# Nanobody mutations at the interface with Asterozoa POP5

The target was ribonuclease P/MRP protein subunit POP5 from Asterozoa.

Target sequence: MVRIKNRYFLCELVFEDAVRRALMVGVQHLYSAVKDAVKEVHGDYGAAALAWGLNVKYLNPHTGVMLIRVRRQNQKILSTTLPFIKSVAGYPVTVRTLHISGTIRCCQKFLIKYNRRQLVVLLKQCKTKEERQQVKDSIRRCTLKPEEQEFGDGASSEDIATQS

Starting nanobody, numbered sequentially along the chain: QVQLQESGGGLVQPGGSLRLSCAASGSSVSYHDVGWYRQAPGKQREPVAISRVGGRIIYAEPVKGRFTISRDNAQNKVYLQMNSLKPEDTAVYYCWLDDFFEDYESWGQGTQVTVSS

Predicted complex (target, then binder):
Amino acid sequence: MVRIKNRYFLCELVFEDAVRRALMVGVQHLYSAVKDAVKEVHGDYGAAALAWGLNVKYLNPHTGVMLIRVRRQNQKILSTTLPFIKSVAGYPVTVRTLHISGTIRCCQKFLIKYNRRQLVVLLKQCKTKEERQQVKDSIRRCTLKPEEQEFGDGASSEDIATQS
Amino acid sequence: QVQLQESGGGLVQPGGSLRLSCAASGSSVSYHDVGWYRQAPGKQREPVAISRVGGRIIYAEPVKGRFTISRDNAQNKVYLQMNSLKPEDTAVYYCWLDDFFEDYESWGQGTQVTVSS
Repeated sequence: MVRIKNRYFLCELVFEDAVRRALMVGVQHLYSAVKDAVKEVHGDYGAAALAWGLNVKYLNPHTGVMLIRVRRQNQKILSTTLPFIKSVAGYPVTVRTLHISGTIRCCQKFLIKYNRRQLVVLLKQCKTKEERQQVKDSIRRCTLKPEEQEFGDGASSEDIATQS
Repeated sequence: QVQLQESGGGLVQPGGSLRLSCAASGSSVSYHDVGWYRQAPGKQREPVAISRVGGRIIYAEPVKGRFTISRDNAQNKVYLQMNSLKPEDTAVYYCWLDDFFEDYESWGQGTQVTVSS
């Protein structure tokens, strides 16, 4: 059995119109934005280099969290491209790289810690009990454990998570 | 773990057709990126066609217009229809499945395709 080495970019989409723009876009828009930016920054060389290995999962549209996978040898092509993504589905956006790892497990560990910090920040901004519950629910749904709860191409099936 | 088993290889004349089949067990192909790779003697294994979750399909340039990848979710199978076969298509063809979140790939044992007069 041959295992191909990957790199995982845990990223956050920050829209200028913050309110619910992340809910208006899907994984296909995210994939297209990344692919187009790769071609813009690195030309046909970069586009060809990522043709087979580029994959995107939209982990949580409520918080704008996504995961981008590329082959290890193409890590720098992606890392130099992400700052040049200026829009997704026509909406102005900033893509923040939160963590880069060679394993899903390390991304999962980071995301748990990140979600804990974000929960504290977001709860301080809430004015009602309903708002606080929505924030708590959104952050709990943001997980790398596979399940079929996301719109479109969100997190994958639970039946393959944490297999030993 | 997902297990993959290819079938449908064989000897065919140039211009002929073959349909490769890949039976998956252990999970549904509908949840995974799936595809076909091939390895000719003395060469590195290379991708031929990939069907991603969500419907995007990617073909290698030498096979565009001649090969078609498809899925049968009810039978949990992946197919590669190969038309207008050429001698340079001679290779062992491997079924491939990618489990994004478990960070692994599954490979079949391969099926030989030989295109010769």

All structures and outcomes reflect how a predictive model saw the interface, not laboratory measurements.

## 1. D103G

D103G, in the binder's CDR3, was predicted to bind more weakly than the starting sequence, which remained the parent. D103 had rested against target Y8 and hydrogen-bonded to it, while its backbone bonded to target R3. Glycine lost both bonds and only grazed Y8, suggesting that this position needed a side chain able to engage the tyrosine.

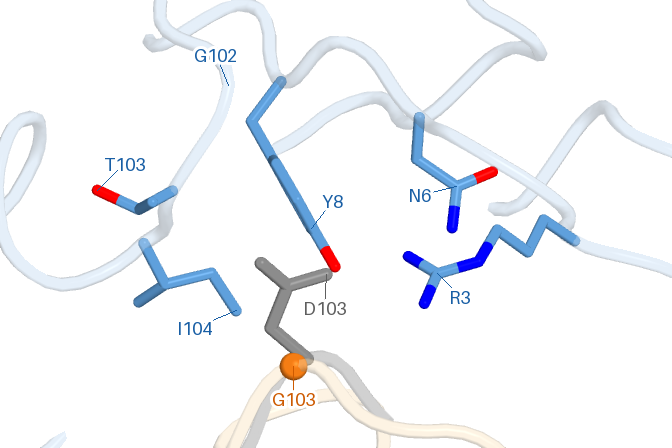
D103G with target R3, Y8 and I104, showing the old side chain in gray, the new residue in orange and the target in blue. Here and below, any dashes link polar atoms that lie close in one sampled model; the text goes by what most predictions agree on, which may be fewer bonds.

## 2. D33H+R56Q+D99N+E105I

The candidate D33H+R56Q+D99N+E105I was predicted to bind far more weakly and was dropped. In the parent sequence, D33 had hydrogen-bonded to target N55, R56 and E105 had lain against target Y31 and I4 respectively, and D99 had no stable partner. The candidate could not be placed reliably on the target, so the loss could not be traced to any one mutation.

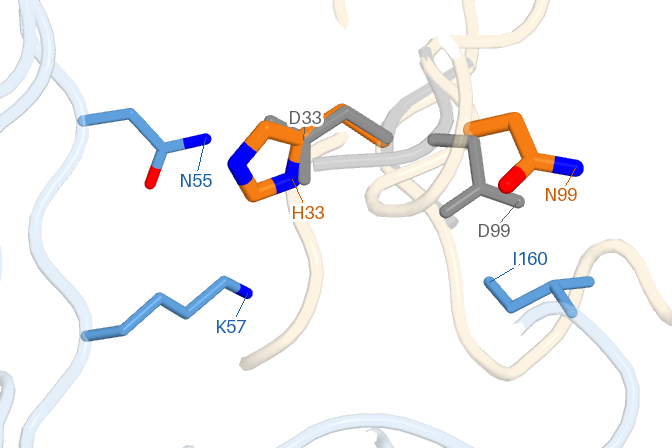
D33H and D99N laid onto the parent pose, with target N55 and K57.

## 3. F101M

With F101M in CDR3, the nanobody was predicted to bind more weakly, and phenylalanine was retained. The ring had contacted target K57, L59 and L144. Methionine kept K57 and L144 in a shifted pose but lost L59. A broad, rigid ring probably covered these aliphatic side chains better than a flexible chain did.

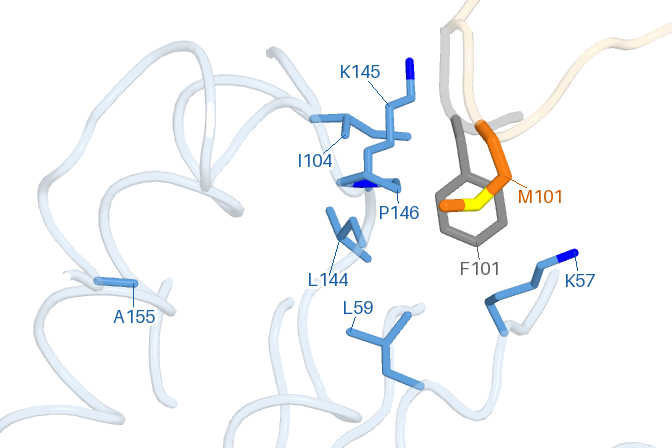
F101M with target K57, L59 and L144.

## 4. G54Q+E102R

G54Q+E102R was predicted to bind more tightly and became the parent sequence. In CDR2, Q54 reached V27 on a target helix, where glycine had made no lasting contact. In CDR3, position 102 traded a marginal contact with target P146 for one with E150, whose negative charge may suit arginine.

The pose also shifted, and the new parent showed a salt bridge from binder D33 to target K57 and a hydrogen bond from binder R56 to target Y31. Neither mutation could be credited alone.

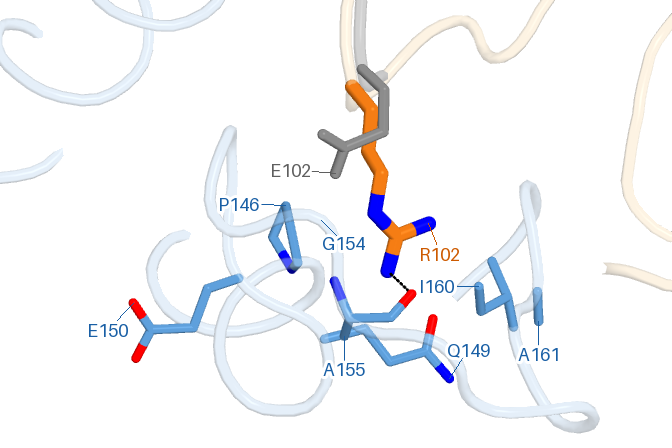
E102R with target P146, Q149 and E150.

## 5. V53I

V53I in CDR2 left predicted binding about the same and was not carried forward. Valine had no consistent partner, and the larger isoleucine only brushed target K57. One extra carbon apparently added too little contact to matter.

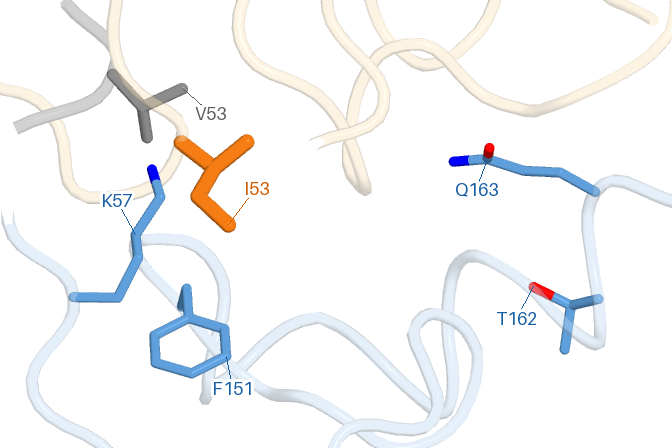
V53I with target K57 and F151.

## 6. Y31N+D33E+R56K+F101Y

Combining Y31N+D33E+R56K+F101Y gave a candidate predicted to bind more weakly, so the parent sequence stayed. Binder E33 kept the negative charge but lost aspartate's hydrogen bond to target N55 and salt bridge to K57. K56 lost contact with target Y31, and Y101 kept target K57 while giving up L59, K145 and F151. Binder position 31 had no stable partner in either form.

These losses presumably outweighed new contacts between binder E105 and target I4. Even chemically conservative changes can alter the reach and shape on which an interface depends.

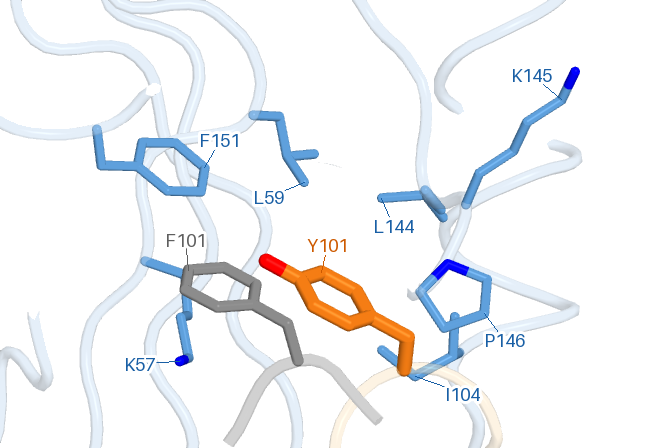
F101Y with target K57, L59, K145 and F151.

## 7. S28K+F100R+F101H+Y104Q

S28K+F100R+F101H+Y104Q was predicted to bind far more weakly and was discarded. Binder F100 had nestled among target Y8, N55, K57, L67, R69 and I104, mostly strand residues. R100 left them all for target F151, plausibly repelled by K57 and R69. H101 likewise lost its predecessor's contacts and only skimmed target E150, while binder positions 28 and 104 remained unengaged.

The shifted binder gained bonds to target N6 and R71 but lost those made by its D33. Replacing both phenylalanines was the likeliest cause, though no mutation was isolated.

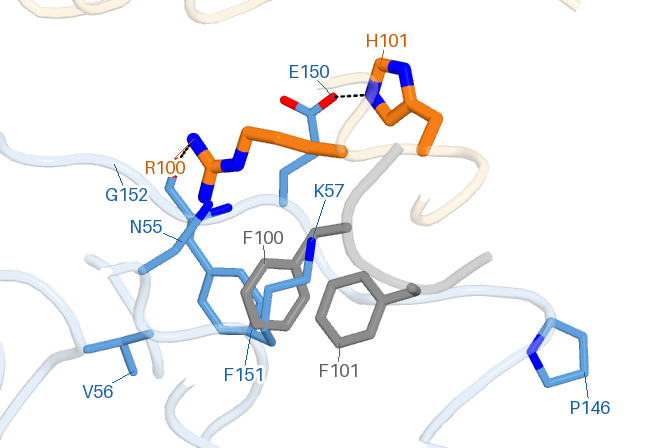
F100R and F101H with target N55, K57, E150 and F151.

## 8. F100V+E105I

The pair F100V+E105I was predicted to bind much more weakly, leaving the parent sequence unchanged. No reliable binding arrangement emerged, so new contacts could not be assessed. Binder E105 had no stable partner in this parent, which pointed, without proof, to valine being too small to replace the F100 ring.

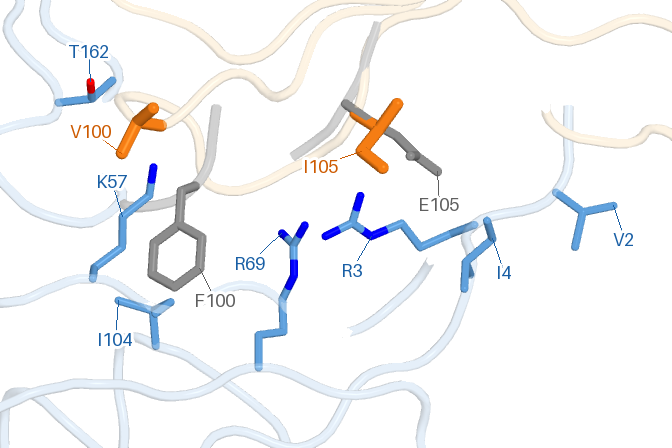
F100V and E105I laid onto the parent pose, with target I4, K57, R69 and I104.

## 9. I58Q

Carrying I58Q in CDR2, the nanobody was predicted to bind more tightly and became the parent sequence. Glutamine preserved isoleucine's contact with W52 in a target loop and added a hydrogen bond to the backbone of neighboring A51. Its polar amide apparently more than offset the loss of binder R52's contacts with target L54 and N55 as the pose adjusted.

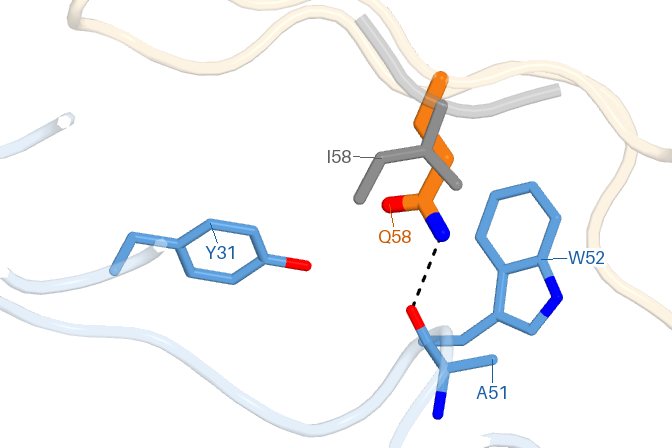
I58Q with target A51 and W52.

## 10. D33N

D33N in CDR1 was predicted to bind more weakly, and aspartate was kept. Asparagine still hydrogen-bonded to target N55 but could not form the salt bridge with K57. Because the two side chains are nearly the same size, the missing charge was the probable cause, although binder R56 also lost its hydrogen bond to target Y31.

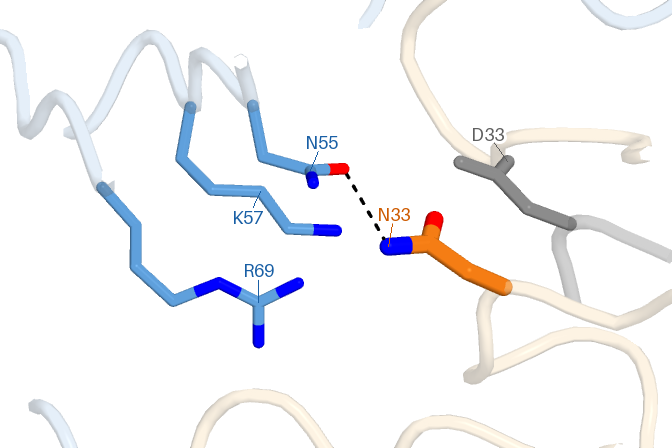
D33N with target N55, K57 and R69.

## 11. R52G+R56K

The CDR2 candidate R52G+R56K was predicted to bind more weakly and was set aside. Glycine removed R52's hydrogen bond to the backbone of target W52. K56 still lay against target Y31 but no longer hydrogen-bonded to it. Either loss may have mattered, and a new contact between binder R102 and target P146 evidently did not compensate.

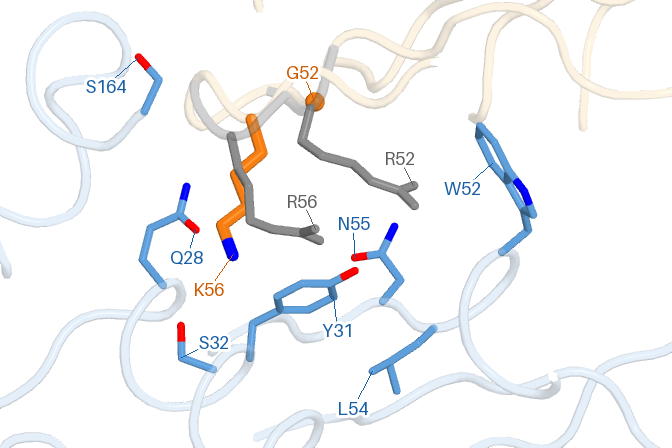
R52G and R56K with target Y31, W52 and L54.

## 12. R52Y+G55R+R56S+D103E

R52Y+G55R+R56S+D103E was predicted to bind more tightly, and all four mutations were carried forward. R55, replacing a glycine that had scarcely reached the target, lay against target Q28 and Y31 and took over the hydrogen bond to Y31 from position 56. S56 bonded to target Q28 through both backbone and side chain. E103 kept aspartate's interactions with target Y8 and, being longer, also contacted T103 and I104, hydrogen-bonding to the latter's backbone.

Binder Y52 lost the bond to target W52 and only grazed N55. The arginines at 52 and 56 were therefore replaceable when other contacts formed, though no single mutation could be credited with the gain.

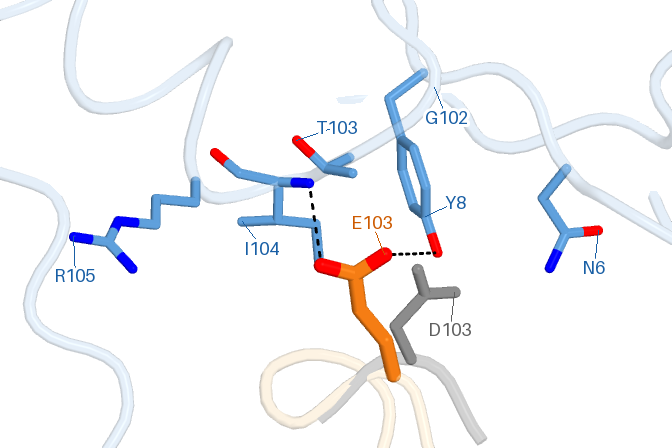
D103E with target Y8, T103 and I104.

## 13. Q54G

The reversion Q54G was predicted to bind about as tightly as the parent sequence, which kept glutamine. Close contact with target V27 gave way to glancing contacts with V27 and Q28. The Q54 side chain thus seemed to contribute little, at least once binder R55 and S56 engaged the same helix.

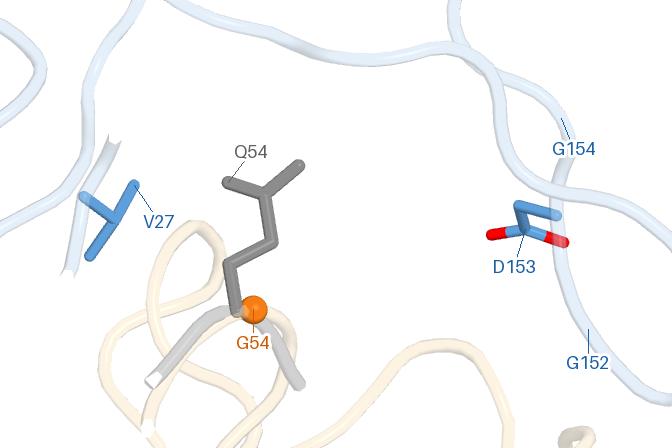
Q54G with target V27, G152 and D153.

## 14. Y31D+Q54G

Predicted binding was essentially unchanged by Y31D+Q54G, and neither mutation was adopted. Binder Y31 had only brushed target G152, and aspartate found no stable partner, while G54 again loosened the contact with target V27. Both positions appeared peripheral in this background.

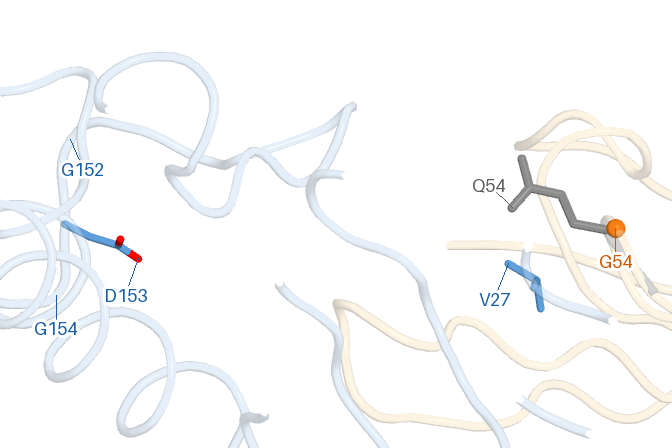
Q54G in the double mutant, with target V27 and G152.

## 15. Y52S+R55S+D98W+F100E

With Y52S+R55S+D98W+F100E, the nanobody was predicted to bind more weakly, and the parent sequence stood. S55 lost arginine's hold on target Q28 and Y31, and binder S56 lost its bonds to Q28. W98 exchanged a salt bridge with target R69 for contact with I4. S52 gained a hydrogen bond to target N55, while binder D33 lost its own.

E100 formed salt bridges with target K57 and R69 and hydrogen-bonded to Y8, but gave up N55, L67 and I104. An acid may suit this basic patch, yet the new interactions apparently did not repay the combined losses.

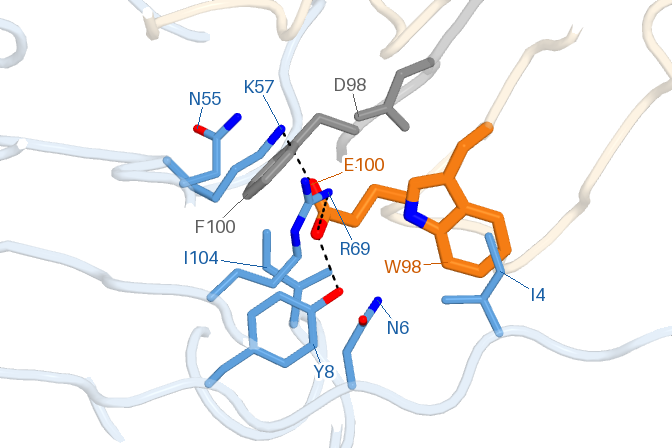
F100E and D98W with target I4, Y8, K57 and R69.

## Final design and interface preferences

The best design was candidate 12, carrying R52Y+G54Q+G55R+R56S+I58Q+E102R+D103E relative to the starting nanobody. It was predicted to bind far more tightly than that sequence, with a confidently modelled interface.

Final sequence: QVQLQESGGGLVQPGGSLRLSCAASGSSVSYHDVGWYRQAPGKQREPVAISYVQRSIQYAEPVKGRFTISRDNAQNKVYLQMNSLKPEDTAVYYCWLDDFFREYESWGQGTQVTVSS

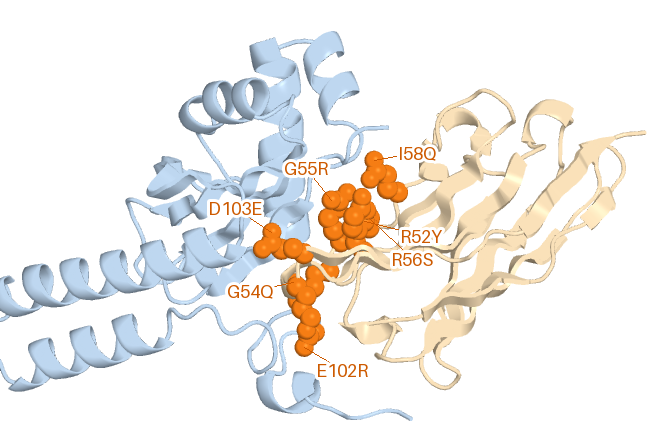
The final complex, with the target pale blue, the binder pale orange and side chains differing from the start as orange spheres.

The predictions favored a binder that covered the target's strands with phenylalanines at 100 and 101, flanked by aspartates at 33 and 98 paired with target K57 and R69. At binder position 103, they favored an acidic side chain bonded to target Y8, with glutamate also reaching I104.

In CDR2, the preferred arrangement placed arginine at 55 and serine at 56 against the target helix bearing Q28 and Y31. Glutamine at 58 bonded to the backbone of target A51 and joined binder P47 and I50 around target W52. Binder positions 31, 53 and 54 tolerated some variation.

The predictions disfavored neutralizing D33, placing methionine at 101 or reducing 103 to glycine. Every candidate lacking F100 was also predicted to bind more weakly, although each carried other mutations.